Interviewer: The target is ferrous iron transport protein A from Fervidicoccus: MKKLSEVAEGELVNVIEINGGDGLKQKLFRLGIMPGTEIKVIRNSIGPIIAEVRGVQIAIGRGMASKIIVIEKESFKKGMGDSKDYLSR

The starting antibody Fv is: VH: EVQLVESGGGVVQPGGSLRLSCVASGFTFRRYMFNWVRQAPGKGLEWVAFVSFVGRMKYYAESVRGRFTISRDDSKNTVFLQMDSLRPEDTAIYYCAKNRGPYESSSFNYALAHWGQGTLVTVSS VL: QSALTQPASVSGSPGQSITISCTGTSSDVGRLNYVSWYRQHPGEAPKAIIFDVSKRPSGISNRFSGSKFGNTASLTISGLQAEDEADYYCAALSFPPFGLFGGGTKVTVL

Folding the sequences together gives this model.
């Protein structure tokens, strides 16, 4: 598991958890970002993360992105529920 | 075959407590999020509670907030609903339901893909 | 948090098409494509028949279709059959992120 802010461009990830207060969670929910959501990282260099969510590109500030815990899509499909490393945080 | 089996329903007086269990089988439990949905006799569906994959994100309908607690125990493949300070309006069939998982769609969604048979809770004097 | 609005009942004859509406707000049905539909036969648990507005789970007949326009989602049942007689519920996410259900629609096959 890693933070969305650490995901390489072009990678597909699934949201596992959101580590923040209710205000942050509500902002992300308005963007369609919740546990289980698939995100494609389009741009990740300097400035906001550009992500594709359900076919729509959105900008996510790096502060918010650092609180979105994700896993690579292939790892999510294969064994997210079976690995204690995914649950130790 | 995916199965969700609820238990722990019964008759209780107002102000009482019950703990519902939902035992899951036929799939990898840790890969899914879970919900409780209730249906009062002759009425529609009402979402009650939600628990995330890790079990840390929990959400509740306003009508039960502060009285009900959802939890999951991945070692037992079981979802729980602790119901305290029960009221007559909590009388309903309580269903356990799992969300769609990664094998069903690349766009994970919050549709309730599988439901148990439900367990009846009756709150009356 | 307000319930989604569905008609109380809809009826049709065998072979006809019927449509059930589900009206919410811009913050649930209108904004997010997390609309789902459930069929419930008497004495049974609900079963998902549509998710993500218009997608069918495996094993659900293509007679069932879903759509959305503005703040209203629609379920259409074509080629109406006796087995379609049931209660139908729409659901959407709202703020906070709950599954918000409609009041249900009883479908009667004449």
């Amino acid at each position: 598991m890693k933070k969305l802010s650490e995901v390489a461009e072009g990678e597909l990830v699934n949201v596992i958890e959101i580590n923040g207060g209710d205000g942050l969670k509500q902002k992300l929910f308005r963007l369609g970002i919740m546990p289980g959501t698939e995100i494609k990282v389009i741009r990740n260099s300097i400035g906001p993360i550009i992500a594709e969510v359900r076919g729509v590109q959105i900008a996510i500030g790096r502060g918010m992105a650092s609180k979105i815990i994700v896993i690579e899509k292939e790892s999510f499909k294969k064994g997210m529920g079976d690995s204690k490393d995914y649950l130790s945080r | 075959e995916v199965q969700l089996v609820e238990s722990g329903g019964g008759v209780v007086q107002p102000g009482g407590s019950l703990r519902l269990s939902c035992v899951a089988s036929g799939f990898t439990f840790r890969r899914y999020m879970f919900n409780w949905v209730r249906q009062a006799p002759g009425k529609g569906l009402e979402w009650v509670a939600f628990v995330s994959f890790v079990g840390r994100m929990k959400y509740y309908a306003e009508s039960v907030r502060g009285r009900f607690t959802i939890s999951r125990d991945d070692s037992k493949n079981t979802v729980f609903l602790q119901m305290d300070s029960l009221r007559p309006e909590d009388t309903a069939i309580y269903y356990c339901a799992k969300n769609r998982g990664p094998y069903e769609s690349s766009s994970f969604n919050y549709a309730l893909a599988h439901w148990g048979q439900g367990t009846l809770v009756t709150v009356s004097s | 948090q307000s319930a989604l609005t569905q008609p109380a009942s809809v009826s049709g004859s065998p072979g006809q098409s019927i449509t059930i509406s589900c009206t919410g707000t811009s913050s649930d049905v209108g904004r997010l494509n997390y609309v789902s539909w459930y069929r419930q036969h008497p004495g049974e648990a609900p079963k998902a028949i549509i998710f993500d507005v218009s997608k069918r789970p495996s094993g659900i007949s293509n007679r069932f279709s879903g759509s959305k326009f503005g703040n209203t989602a629609s379920l259409t049942i074509s080629g109406l059959q006796a087995e379609d007689e049931a209660d139908y519920y729409c659901a959407a996410l709202s703020f906070p992120p709950f599954g918000l259900f409609g009041g249900g629609t009883k479908v009667t096959v004449l």

Designer: All structures and binding effects here are computed predictions, with none measured in a laboratory.

Interviewer: Numbering sequentially along the heavy chain (HC) and light chain (LC), the first step is HC F53L, HC S107T and LC D52N. What happens?

Designer: The set is predicted to diminish binding and is dropped. In CDR-H2, HC F53 rests against target I16, P35, G36 and F76, while the smaller leucine keeps only I16. LC D52N removes a charge and its salt bridge to target R54, and HC S107T loses a faint touch there. The pose also shifts, so no single edit can be blamed.

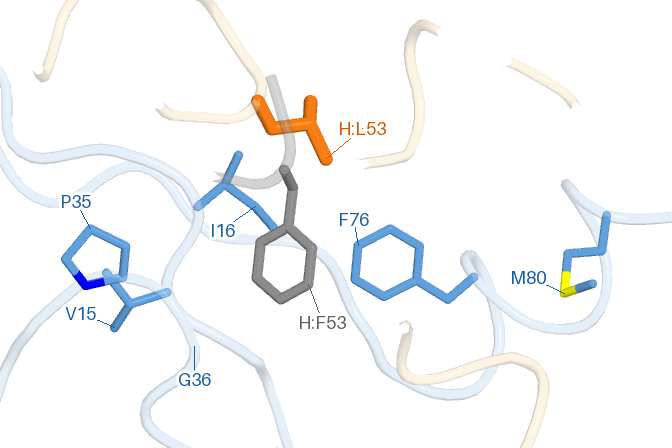
HC F53L, with the old side chain gray, the new one orange, and target residues including I16, P35, G36 and F76 blue. Dashes in these pictures mark polar contacts in a single prediction; only those that persist from model to model count as bonds in the text.

Interviewer: What about HC R31G, HC R56G and HC P102I?

Designer: Together they are predicted to boost binding, giving the best design so far. In CDR-H3, HC P102 lay against target F76, and the isoleucine meets target N14 in a shifted pose. HC Y103 reaches target I71, while HC F108 and HC Y110 gain hydrogen bonds to target E38 and T37. Both arginines only grazed the target, so a better seated CDR-H3 may explain the gain.

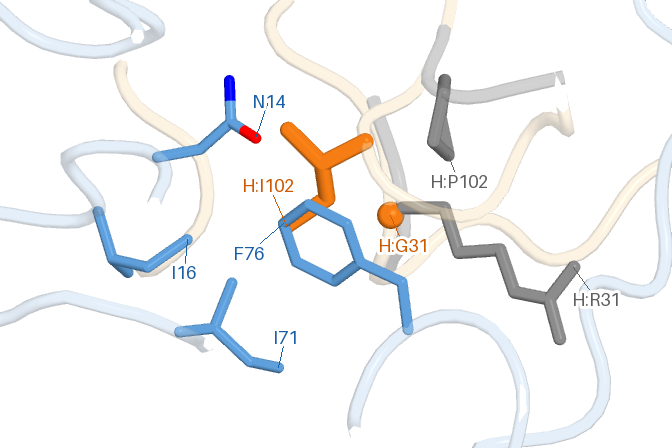
HC P102I and HC R31G, with the old binder laid onto the new pose, and target N14, I16, I71 and F76.

Interviewer: On that design, how does LC D52E fare?

Designer: Predicted binding is about unchanged, so the aspartate stays. By now this CDR-L2 residue only brushes target R54. The longer glutamate finds no steady partner, although LC Y34 gains a hydrogen bond to that arginine.

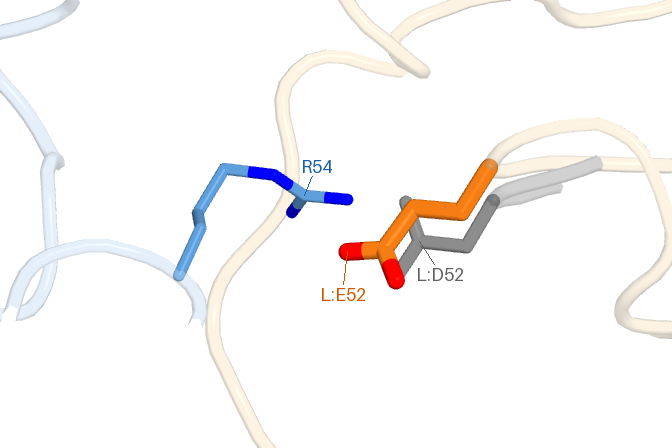
LC D52E with target R54.

Interviewer: And HC Y32F, HC S52G and HC A113V?

Designer: This step is predicted to diminish binding and is set aside. HC S52 sits against target P35, a contact glycine loses, while the other two positions have no steady contact before or after. The pose shifts, and CDR-H3 lets go of target I71 and E38. Glycine may loosen CDR-H2, but indirect effects of the other edits are also possible.

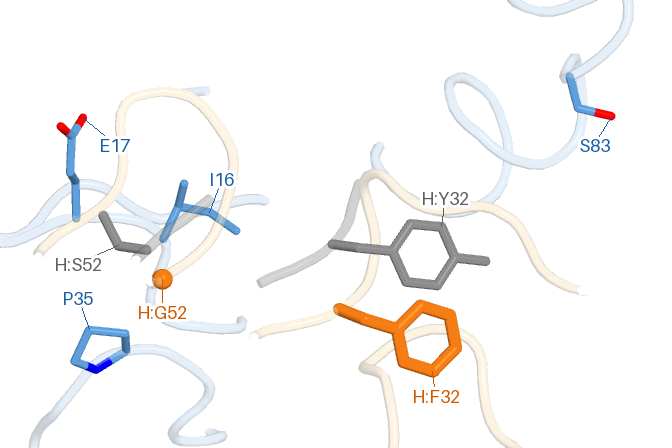
HC Y32F and HC S52G with target I16, E17, P35 and S83.

Interviewer: What comes of HC Y32T, HC Y59W and HC R100K?

Designer: They are predicted to leave binding much as it is, and none is kept. HC Y59W trades target F29 for P35, one nonpolar contact for another, which may even out. HC R100K gives up only a glancing touch on target D85, and HC position 32 still has no steady partner.

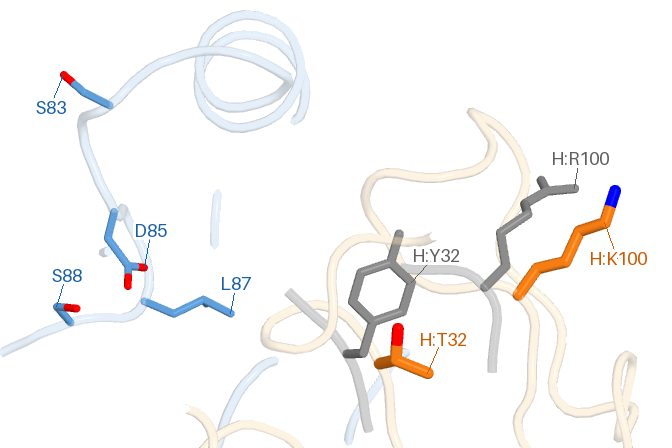
HC R100K and HC Y32T with target S83, D85, L87 and S88.

Interviewer: What does HC V54R do alone?

Designer: It is predicted to boost binding and is carried forward. The CDR-H2 valine lay against target E17, whereas arginine lies along target M1 and I16 as the pose adjusts. No salt bridge appears, so the benefit may come from how its long side chain fits against those nonpolar residues.

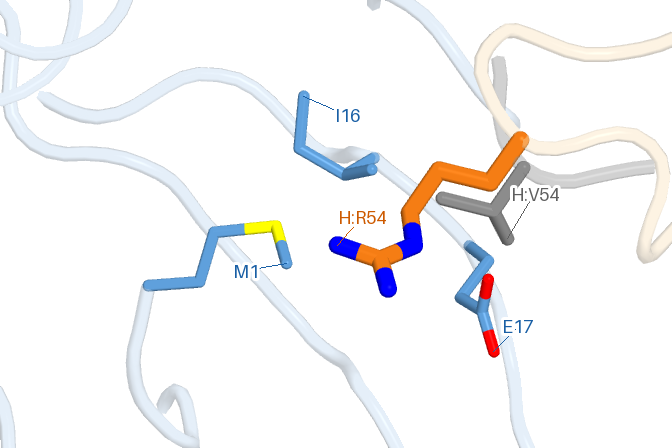
HC V54R with target M1, I16 and E17.

Interviewer: How about HC I102T?

Designer: That edit is predicted to diminish binding sharply, so isoleucine stays. In the best design so far, HC I102 nestles against target N14 and F76, and threonine holds neither. Its neighbor HC Y103 leaves target F76 for N14, I16 and I71, without making up the loss. Both side chains branch near the backbone, which suggests that isoleucine's extra nonpolar bulk is what matters.

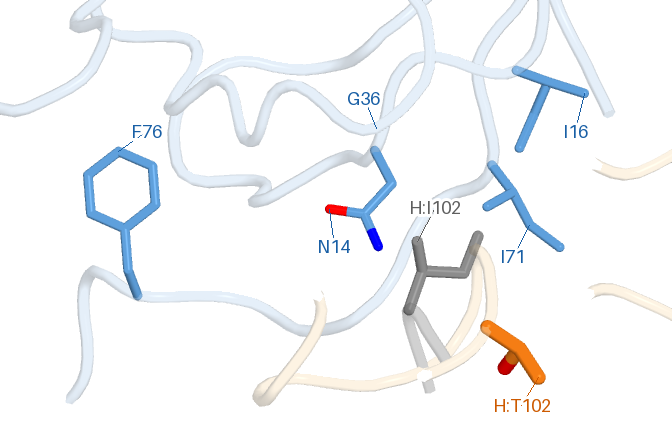
HC I102T with target N14, I16, G36, I71 and F76.

Interviewer: Take HC F108S, LC S94A and LC P97T. What is the result?

Designer: The combination is predicted to diminish binding and is discarded. HC F108 in CDR-H3 covers target G36, and LC P97 in CDR-L3 touches target F29 and M34. Their polar replacements lose those contacts, though HC N109 picks up target G36. LC position 94 skims target F29 either way. Lost nonpolar contact is a likely cause, but the two loops' shares cannot be separated.

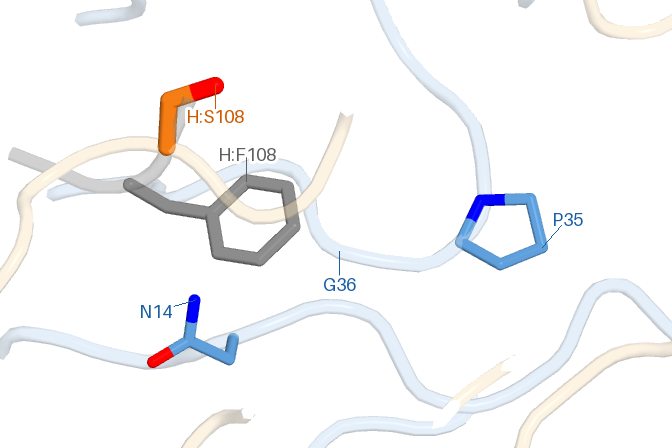
HC F108S with target N14, P35 and G36.

Interviewer: What follows from HC F27E, HC R54F and LC P97G?

Designer: These are predicted to diminish binding too, so the best design so far stands. Phenylalanine at HC position 54 keeps target I16 but loses M1. LC P97G gives up target F29 and scarcely reaches M34, which LC Y34 also loses. HC position 27 has no steady contact in either form. Thinner coverage of the two target methionines may be the cost.

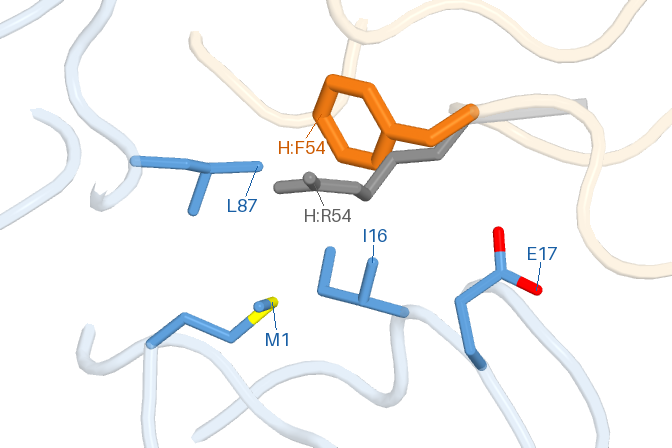
HC R54F with target M1, I16, E17 and L87.

Interviewer: And LC N33D, in CDR-L1?

Designer: Binding is predicted to hold roughly level, and the edit is not adopted. The asparagine has no steady contact, while the aspartate makes a backbone hydrogen bond to target R54, with no salt bridge. Meanwhile HC S105 loses its hydrogen bond to target K73, so the changes may cancel.

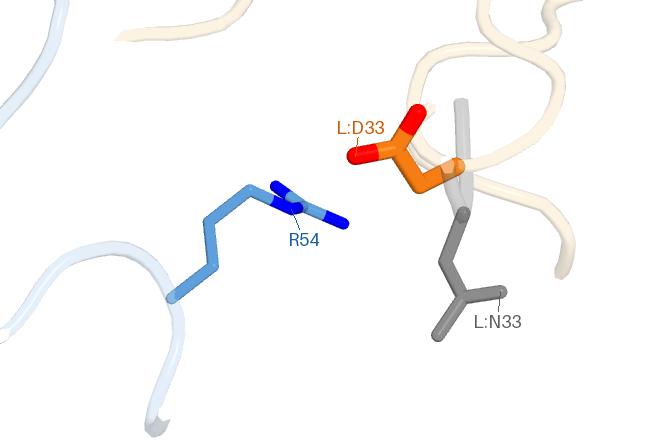
LC N33D with target R54.

Interviewer: Where do HC Y32T, HC F53L and LC L32I lead?

Designer: They are predicted to diminish binding and are left behind. Leucine at HC position 53 again keeps only target I16, losing P35 and G36, and HC Y110 loses its hold on target P35 as well. LC L32I gives up target F29, perhaps because its branching differs. HC Y32T makes no steady contact and appeared in a neutral step, so the other two edits are likelier causes.

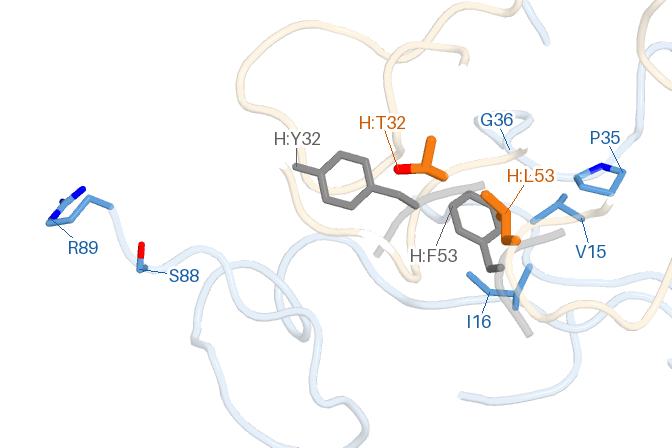
HC F53L and HC Y32T with target V15, I16, P35, G36, S88 and R89.

Interviewer: What about HC F27H, HC F53W and HC S106Y?

Designer: This trio is predicted to diminish binding greatly and is rejected. Tryptophan keeps target I16 and G36 but exchanges P35 for F76. The histidine just brushes target G81, and the tyrosine makes a backbone hydrogen bond to target K73 as HC S105 loses its own. The pose shifts, breaking HC Y110's bond to the target T37 backbone and LC Y34's contact with target M34. Added bulk may unseat the binder, though the contacts do not fully explain so large a drop.

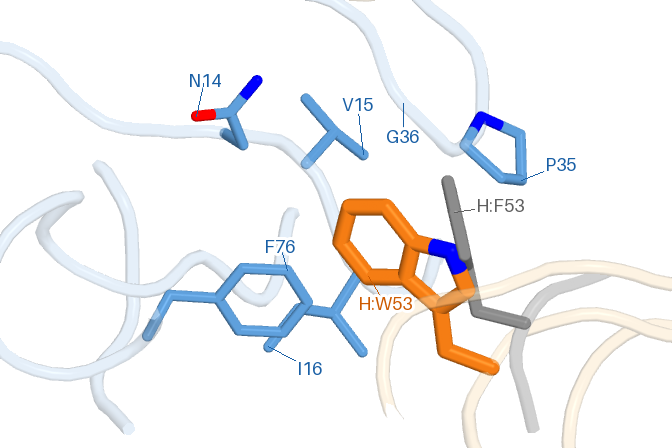
HC F53W with target N14, V15, I16, P35, G36 and F76.

Interviewer: How do HC M57N, HC E104D and LC F98W turn out?

Designer: They are predicted to boost binding, and all three join the best design so far. HC M57 touched target E17, I18, K25 and P35. Asparagine keeps E17 and P35 and hydrogen bonds to the I18 backbone. LC F98 had no steady contact, but the larger tryptophan reaches target M34 and P35. HC position 104 stays unengaged. Elsewhere, HC F53 loses target P35, while HC T28 and HC R30 gain the target's tail at K84, L87 and S88. Any of these gains could contribute.

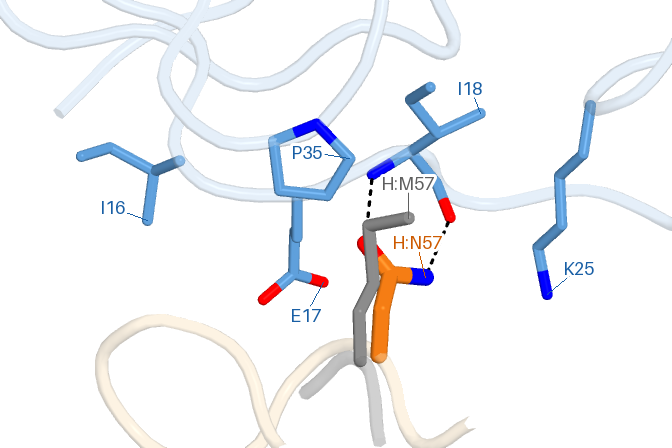
HC M57N with target I16, E17, I18, K25 and P35.

Interviewer: From there, what do HC R54K, HC Y59F and HC Y103W do?

Designer: The step is predicted to diminish binding, so it is not retained. Lysine adds target I16 and E17 to M1, HC Y59F moves from target K25 to F29, and CDR-H2 gains hydrogen bonds to target E17. However, HC Y103W leaves target Y86 and L87 for M80 and S83, and CDR-H1 loses its packing against the tail. That loss may outweigh the new hydrogen bonds.

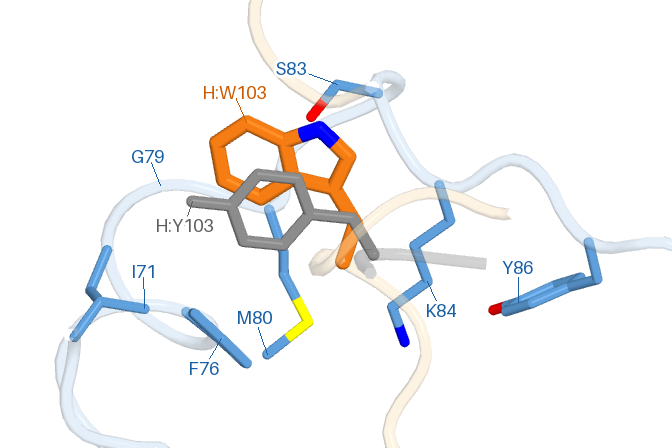
HC Y103W with target residues including F76, M80, S83, K84 and Y86.

Interviewer: And HC N57D, HC Y110F and LC F95L?

Designer: Those edits are predicted to diminish binding steeply, and none survives. Aspartate keeps the asparagine's contacts and adds a salt bridge to target K25. But HC Y110 covered target M34, P35 and G36 and hydrogen bonded to P35 and T37, and phenylalanine holds none of this, suggesting that the hydroxyl anchors the ring. LC F95 spanned target D22, K25, Q26 and F29, whereas leucine merely grazes F29 and R30. Either loss could dominate in the shifted pose.

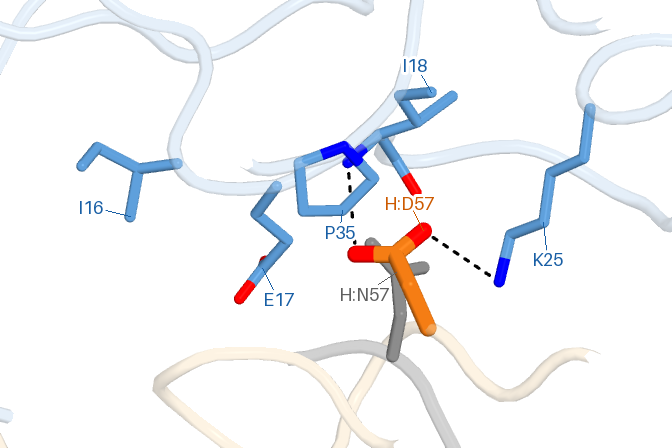
HC N57D with target I16, E17, I18, K25 and P35.

Interviewer: What happens with LC D28G?

Designer: It is predicted to diminish binding, so aspartate remains. Neither residue has a steady target contact, so direct contacts offer no explanation. The pose shifts, LC R31 loses target R30, and the heavy chain loses contacts with target L87 and S88. The aspartate may help hold CDR-L1 in shape.

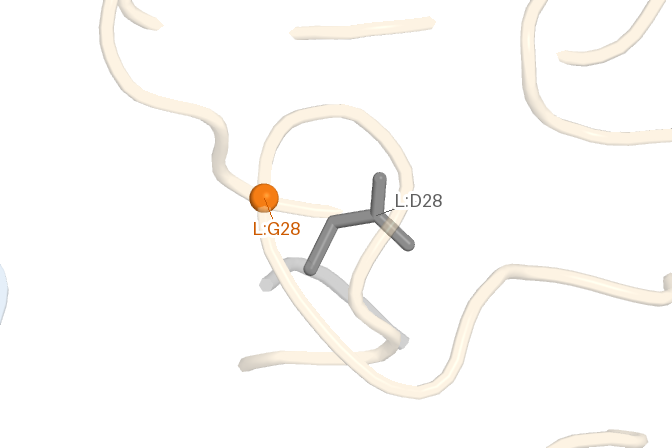
LC D28G, with the old binder laid onto the new pose and no target residue near enough to draw.

Interviewer: Which design is best overall?

Designer: The one carrying HC R31G, V54R, R56G, M57N, P102I and E104D with LC F98W. Together these are predicted to boost binding greatly over the start, with a confidently modelled interface. Its sequence is: VH: EVQLVESGGGVVQPGGSLRLSCVASGFTFRGYMFNWVRQAPGKGLEWVAFVSFRGGNKYYAESVRGRFTISRDDSKNTVFLQMDSLRPEDTAIYYCAKNRGIYDSSSFNYALAHWGQGTLVTVSS VL: QSALTQPASVSGSPGQSITISCTGTSSDVGRLNYVSWYRQHPGEAPKAIIFDVSKRPSGISNRFSGSKFGNTASLTISGLQAEDEADYYCAALSFPPWGLFGGGTKVTVL

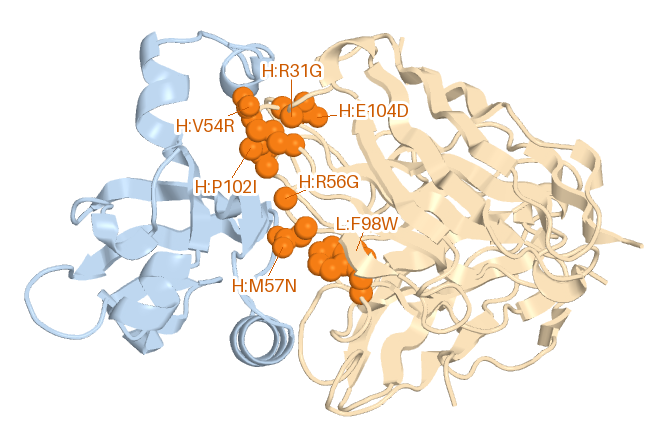
The whole final complex, with the target pale blue, the binder pale orange, and side chains that differ from the start as orange spheres.

Interviewer: So what does this target want from a binder?

Designer: The predictions favor aromatic side chains around target M34, P35 and G36, supplied by HC F53, HC F108, LC W98 and HC Y110, which also hydrogen bonds there. They favor LC F95 and LC L32 against target F29, HC N57 bonding to the target I18 backbone, and HC Y103 with CDR-H1 on the target's tail. Those preferences come from combined edits. Single edits give firmer support to a bulky nonpolar residue at HC position 102 and arginine over valine at HC position 54.

The predictions disfavor a small polar residue at HC position 102 and glycine at LC position 28. Less certainly, they argue against resizing HC F53, removing HC Y110's hydroxyl, or replacing HC S52 or LC P97. New hydrogen bonds or salt bridges are not expected to make up for lost packing at the main contact sites.